# Redesigning a nanobody loop against L-ectoine synthase

Target, bacterial L-ectoine synthase: MIVREVSEVEGTRSDASGDGWRSRRLLTRADGMGFTITDTTLRPGMEADLWYRNHLEACYCLEGEMQVEDLETGQVHRVGPGTLYALDRHDRHRVRVLAPTRLICVFAPALGGDETHDEHGGYPRAGP

Starting binder, a nanobody of 122 residues: QVQLVESGGGSVQPGGSLRLSCVVSGYPFSIQGAGWFRQVPGKGLEWVSGINTRRGIEYYADSVKGRFTISQDNAKNTVYLQMNSLKPEDTAMYYCAAAPDLDEPFPFAEYWGKGTQVTVSS

## The site and the starting interface

The target makes ectoine, a small solute that protects bacteria from osmotic stress. A structure prediction model produced all the structures and binding outcomes described here; none was measured in the laboratory. Residues are numbered sequentially along each chain.

The site is built mostly from target β-strands. Hydrophobic W21, L42, M46 and L50 lie among polar and charged neighbors, including R13, D19, R25, D49 and R53, with loop residues H55 and L111 to G113 at one edge.

In the starting model, the binder's framework covers one side: F37 and W47 pack on target W21, L45 on R13 and A16, and D62 sits by D19. The long CDR3 loop covers the rest. Its D101 forms a salt bridge with target R53, F106 and P107 pack on W21, F108 reaches R25 and L111, and E110 hydrogen-bonds to H55.

## R54I + F108W + E110V

This mutant changed one CDR2 residue and two in CDR3. Binder R54 sat near target R53, a pairing of like charges. F108 packed on R25 and L111, and E110 hydrogen-bonded to H55.

The mutant is predicted to bind more weakly than the starting design, which remained the current lead. W108 gained a hydrogen bond to Y52 and packed on Y52, F107 and L111, but I54 had no steady contact and V110 made only slight ones. The binder also shifted, and D101 lost its packing on R53. One likely factor is that valine cannot replace glutamate's polar contact with H55.

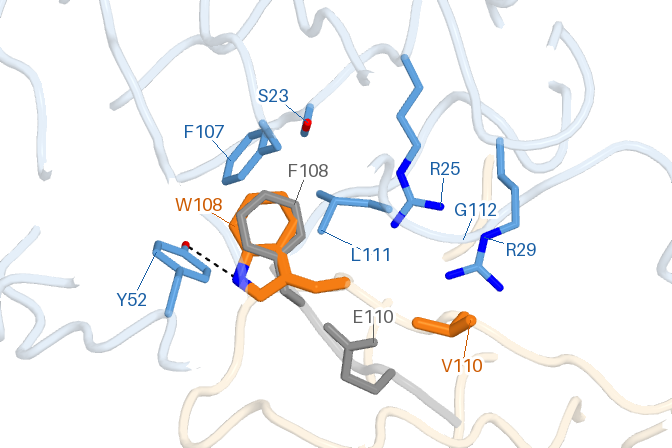
Binder replacements F108W and E110V, with the old side chains in gray, the new ones in orange and target residues S23, R25, R29, Y52, F107, L111 and G112 in blue. These views use one predicted model apiece and draw its polar contacts as dashes; the text follows the consensus of the predictions, so the two can differ.

## D101N + P105T + F106Y

All three replacements fell in CDR3. D101 held its salt bridge with target R53, P105 had no steady contact, and F106 packed on W21 and M46.

This mutant came out behind in the prediction, and the current lead stayed in place. N101 packed on W51, Y52 and R53, while Y106 kept M46, exchanged W21 for L50 and Y52, and T105 still touched nothing steadily. Loss of the negative charge facing R53 may have contributed, though the edits cannot be separated.

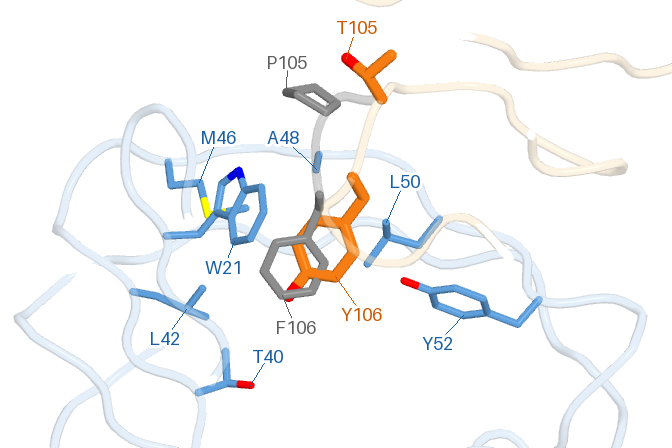
Binder replacements F106Y and P105T, with target residues W21, T40, L42, M46, A48, L50 and Y52.

## P107I + F108H + A109M

Three neighbors near the end of CDR3 changed together. P107 packed on target W21 and S23, F108 on R25 and L111, and A109 made slight contact with G112.

This mutant outperformed the current lead in silico, so all three replacements were carried forward. I107 packed on W21 and M46. H108 hydrogen-bonded to S23 and packed on Y52, F107 and L111, while M109 made only light contact with R25 and G112. The binder shifted, costing D62 its packing on D19 and Y95 its hydrogen bond to R13. A plausible reason for the gain is that isoleucine suits the hydrophobic patch while histidine offers both a ring and polarity.

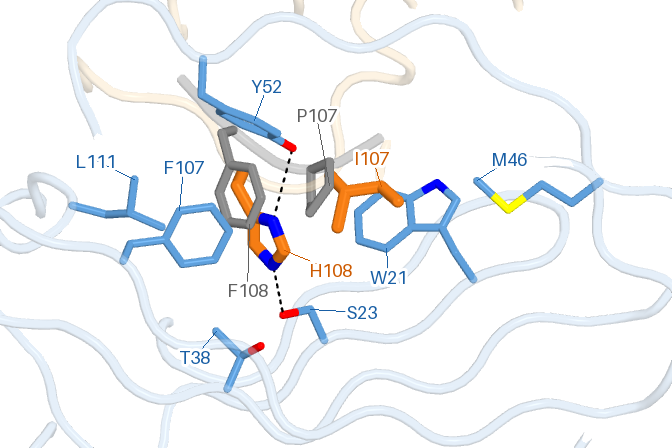
Binder replacements F108H and P107I, with target residues W21, S23, T38, M46, Y52, F107 and L111.

## P100S + L102Y + E104I

These replacements lay in the first half of CDR3. The backbone of P100 hydrogen-bonded to target R53, L102 packed on W51, and E104 lightly touched D49 and L50.

The mutant is predicted to bind more tightly, and it became the current lead with all three edits retained. S100 kept the R53 bond and added one to N54. Y102 packed on D49 and paired with W51 through the backbone, as I104 did with D49. Nearby, D101 bonded to the backbone of N54, and D103 packed on L50 and hydrogen-bonded to Y52. Removing a negative charge beside D49 probably helped, but the three contributions remain mixed.

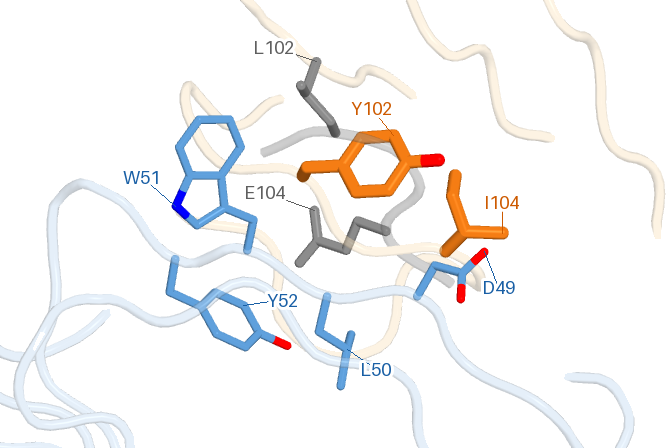
Binder replacements L102Y and E104I, with target residues D49, L50, W51 and Y52.

## R54Q + D101R + I107L

R54 in CDR2 now had no steady contact. In CDR3, D101 packed on target Y52 and its side chain hydrogen-bonded to the backbones of R53 and N54, while I107 packed on W21 and M46.

This mutant is expected to reduce affinity by a wide margin, and none of its edits was kept. R101 packed on W51 and Y52 and bonded to Y52, L107 held W21 but exchanged M46 for T40, and Q54 remained without contact. H108 gained bonds to T38 and T40, yet Y102 lost its backbone pairing with W51. Placing a positive charge near R53 is a likely part of the problem.

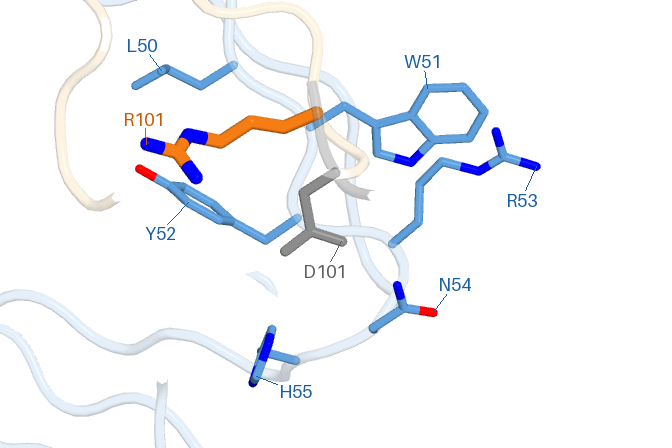
Binder replacement D101R, with target residues L50, W51, Y52, R53, N54 and H55.

## Y102R + I104V + I107Y

Three CDR3 residues changed. Y102 packed on target D49 and paired with W51 through the backbone, I104 paired with D49 in the same way, and I107 packed on W21 and M46.

In the prediction this mutant fell far behind the current lead, which was unchanged. R102 packed on Y52 instead, V104 touched A48 and D49 only lightly, and Y107 kept both W21 and M46. D103 lost its contacts with L50 and Y52. The lost backbone pairings probably mattered, but the contacts do not show which edit cost most.

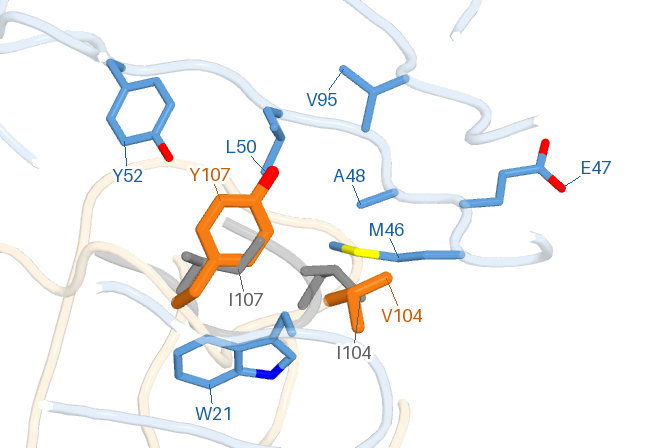
Binder replacements I107Y and I104V, with target residues W21, M46, E47, A48, L50, Y52 and V95.

## Y102F

This single replacement removed only the hydroxyl of Y102, the CDR3 residue that packed on target D49 and paired with W51 through the backbone.

The mutant underperformed the current lead in silico, and tyrosine stayed. F102 made just slight contacts with D49 and L50, and its pairing with W51 was gone. The backbone of G113 also lost its bond to R13. The likely reason is that phenylalanine, lacking the polar hydroxyl, is less suited to a spot beside charged D49.

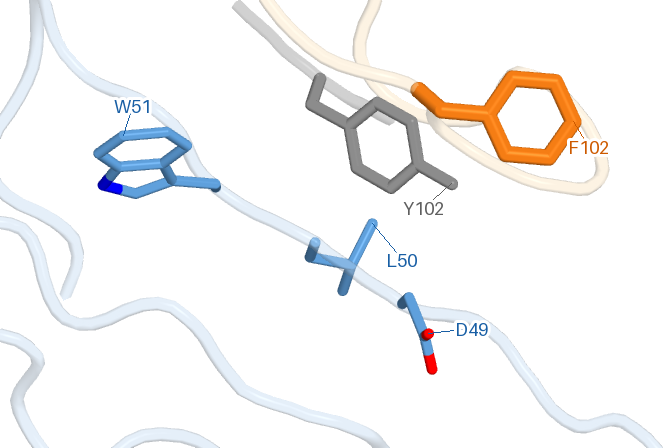
Binder replacement Y102F, with target residues D49, L50 and W51.

## D103G + I107L + M109L

In CDR3, D103 packed on target L50 and Y52 and hydrogen-bonded to Y52. I107 packed on W21 and M46, and the backbone of M109 bonded to R25.

This mutant is predicted to bind much more weakly, and the current lead was retained. G103 only grazed D49 and L50, L107 kept W21 but lost M46, and L109 lost the R25 bond. Glycine has no side chain with which to replace aspartate's contacts, a likely contributor to a loss shared among three edits.

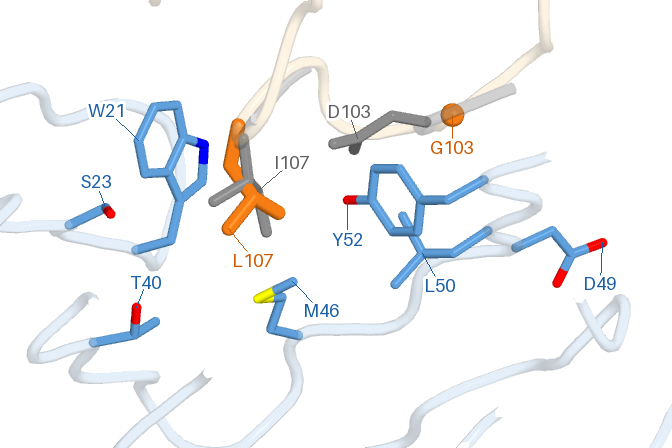
Binder replacements I107L and D103G, with target residues W21, S23, T40, M46, D49, L50 and Y52.

## D103A

Here D103 changed alone. Its side chain had packed on target L50 and Y52 and hydrogen-bonded to Y52.

The replacement came out behind in the prediction, so aspartate was kept. A103 made slight contact with D49 and L50. D101 gained a salt bridge with R53, but H108 lost its hydrogen bond to Y52. Alanine's small, nonpolar side chain probably cannot make up for the polar contact with Y52.

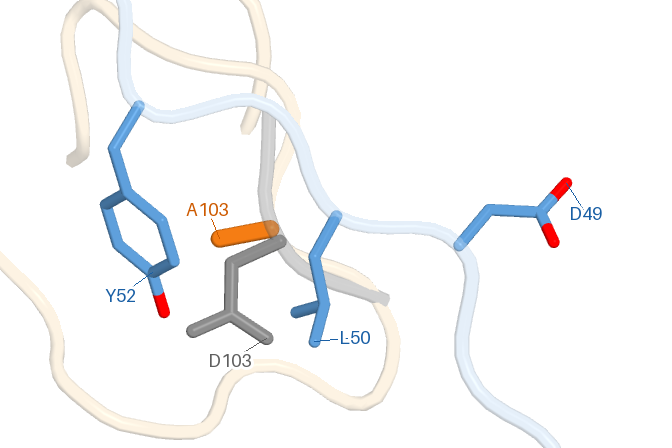
Binder replacement D103A, with target residues D49, L50 and Y52.

## D101E + I104V + H108M

Three CDR3 positions changed. D101 packed on target Y52 and bonded to the backbones of R53 and N54, and I104 paired with D49 through the backbone. H108 hydrogen-bonded to S23 and Y52 and packed on Y52, F107 and L111.

This mutant is expected to reduce affinity sharply, and it was not adopted. E101 formed a salt bridge with R53 and packed on W51. V104 made only light contacts, and M108 kept the packing without the hydrogen bonds. Methionine's lack of polarity may explain part of the loss; the new salt bridge evidently did not offset it.

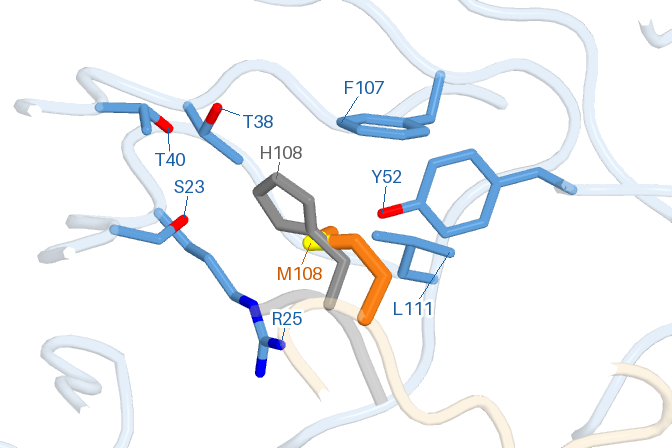
Binder replacement H108M, with target residues S23, R25, T38, T40, Y52, F107 and L111.

## Y27F + I104F + E110L

Y27, in CDR1, had no steady contact. In CDR3, I104 paired with target D49 through the backbone, and E110 packed on H55 and paired with G112 through the backbone.

The mutant underperformed in silico by a large margin, leaving the current lead unchanged. F27 still touched nothing steadily, and F104 kept its D49 pairing. L110 packed on H55 and L111 and shifted its backbone pairing to G113, while the backbones of P105 and G113 lost bonds to W21 and R13. Losing glutamate's charge near H55 may have hurt, but this combination cannot prove it.

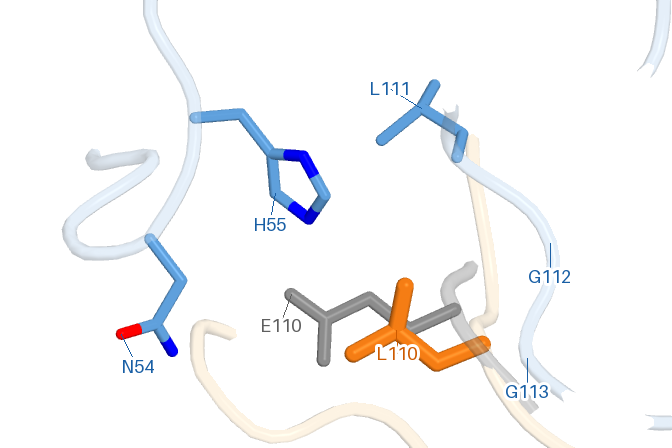
Binder replacement E110L, with target residues N54, H55, L111, G112 and G113.

## F106Y

This replacement added a hydroxyl to F106, a CDR3 residue that now made only slight contact with target W21.

The mutant is predicted to bind more weakly, and phenylalanine was retained. Y106 touched W21 just as lightly. The losses lay elsewhere: P105 gave up its packing on W21 and its backbone bond there, and the backbone of G113 lost R13. The direct contacts of residue 106 do not explain the result.

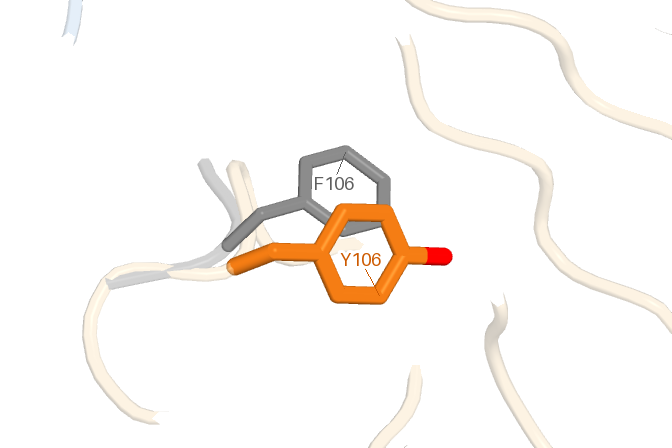
Binder replacement F106Y, with no target residue close enough to be drawn.

## E110L

This time E110 changed by itself. It packed on target H55 and paired with G112 through the backbone.

The mutant fell well behind the current lead in the prediction, and glutamate stayed. L110 kept only light contacts with H55, L111 and G112. D101 lost its bond to the backbone of N54, and the backbones of P105 and M109 lost theirs to W21 and R25. The likely reason is that leucine lacks the charge and polarity that suit a position beside H55.

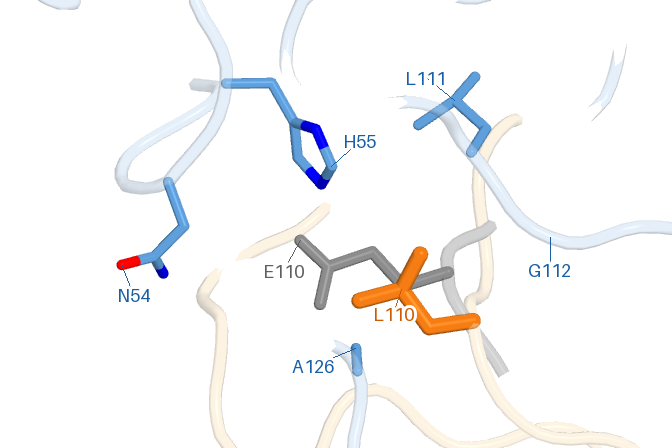
Binder replacement E110L, with target residues N54, H55, L111, G112 and A126.

## Q32E + D101S + H108D

Q32, in CDR1, lightly touched target R53. In CDR3, D101 packed on Y52 and bonded to the backbones of R53 and N54, while H108 hydrogen-bonded to S23 and Y52 and packed on Y52, F107 and L111.

This mutant is expected to reduce affinity, and it was set aside. E32 formed a salt bridge with R53, S101 bonded to the backbone of W51, and D108 kept S23, F107 and L111 but lost Y52. Y102 no longer packed on D49 or paired with W51. Aspartate's lack of an aromatic ring may be one reason, but the edits are not separable.

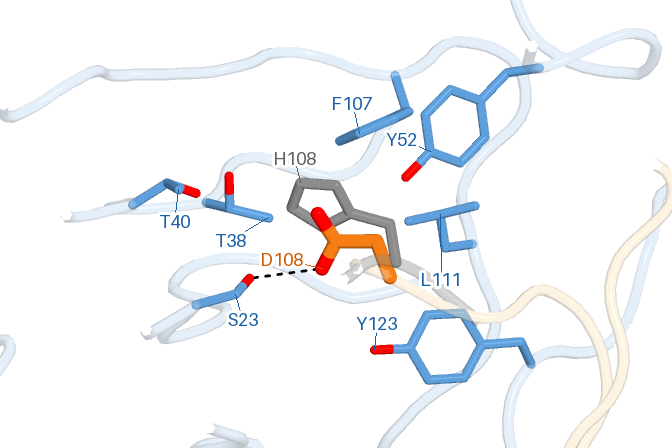
Binder replacement H108D, with target residues S23, T38, T40, Y52, F107, L111 and Y123.

## D101V + D103Y + H108L

Three polar CDR3 residues were replaced. D101 bonded to the backbones of target R53 and N54, D103 packed on L50 and Y52 with a hydrogen bond to Y52, and H108 bonded to S23 and Y52 while packing on Y52, F107 and L111.

The mutant is predicted to bind far more weakly, and the current lead stood. V101 packed on W51 and R53, Y103 on L50 and Y52, and L108 on Y52, F107 and L111. Packing thus survived at all three positions while their hydrogen bonds disappeared, and that loss of polarity is the likely reason.

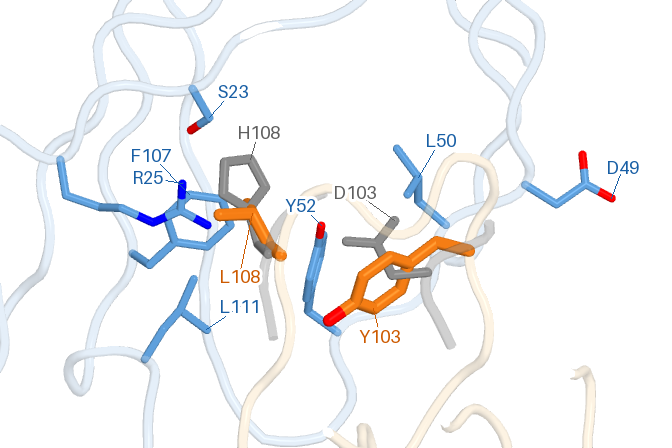
Binder replacements H108L and D103Y, with target residues S23, R25, D49, L50, Y52, F107 and L111.

## A99S

A99, at the start of CDR3, had no steady contact with the target. This single replacement added a small hydroxyl.

The mutant came out ahead in the prediction and became the current lead. S99 still made no steady target contact. Elsewhere, H108 gained hydrogen bonds to T38 and T40, and E110 packed on L111. Any benefit must be indirect, and the contacts do not show how serine produced it.

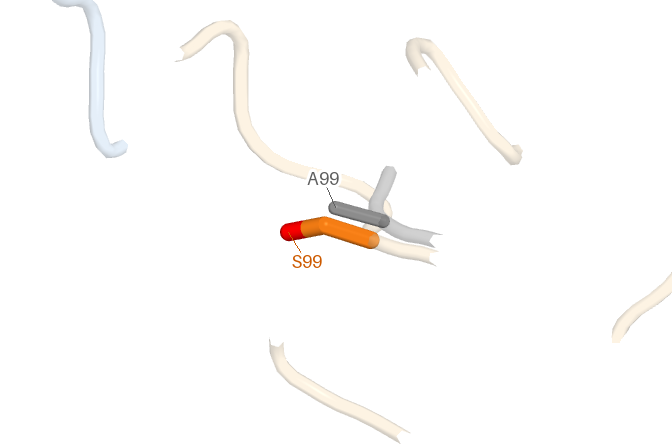
Binder replacement A99S, with no target residue close enough to be drawn.

## The final design

The A99S mutant was the best design overall, predicted to bind far more tightly than the start. It carries A99S, P100S, L102Y, E104I, P107I, F108H and A109M.

Final binder sequence: QVQLVESGGGSVQPGGSLRLSCVVSGYPFSIQGAGWFRQVPGKGLEWVSGINTRRGIEYYADSVKGRFTISQDNAKNTVYLQMNSLKPEDTAMYYCAASSDYDIPFIHMEYWGKGTQVTVSS

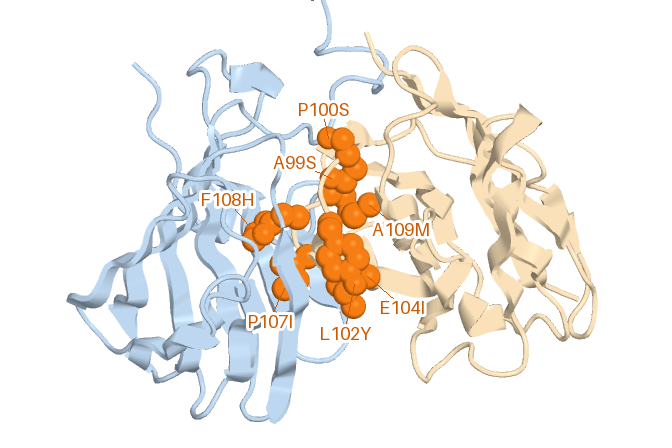
The whole final complex, with the target in pale blue, the binder in pale orange and the side chains that differ from the start as orange spheres.

## What this target wants from a binder

The predictions favor a mostly hydrophobic framework footing on target R13 to W21, with CDR3 supplying mixed chemistry across the rest of the site.

The clearest lessons come from single replacements. Position 110 favors glutamate beside target H55; leucine was much worse. Position 103 favors aspartate, which packs on L50 and Y52 and hydrogen-bonds to Y52; alanine was worse. Position 102 favors tyrosine near D49 and W51, since removing its hydroxyl cost predicted affinity. Position 106 favors phenylalanine over tyrosine, and position 99 serine over alanine, though direct contacts explain neither.

Other preferences are less certain because edits came together. At 108, histidine combines packing on F107 and L111 with hydrogen bonds; tryptophan, methionine, leucine and aspartate all appeared in weaker combinations. Isoleucine at 107 suits W21 and M46, while leucine and tyrosine appeared only in mutants that fared much worse. Isoleucine at 104 accompanied a gain, whereas valine and phenylalanine accompanied losses. At 101, no replacement for aspartate appeared in a winning combination, and glutamate's salt bridge with R53 was not enough to rescue its mutant.

The predictions therefore advise against stripping polarity from 103, 108 or 110, placing positive charge at 101 near R53, or judging an edit by one new contact while neighboring contacts disappear.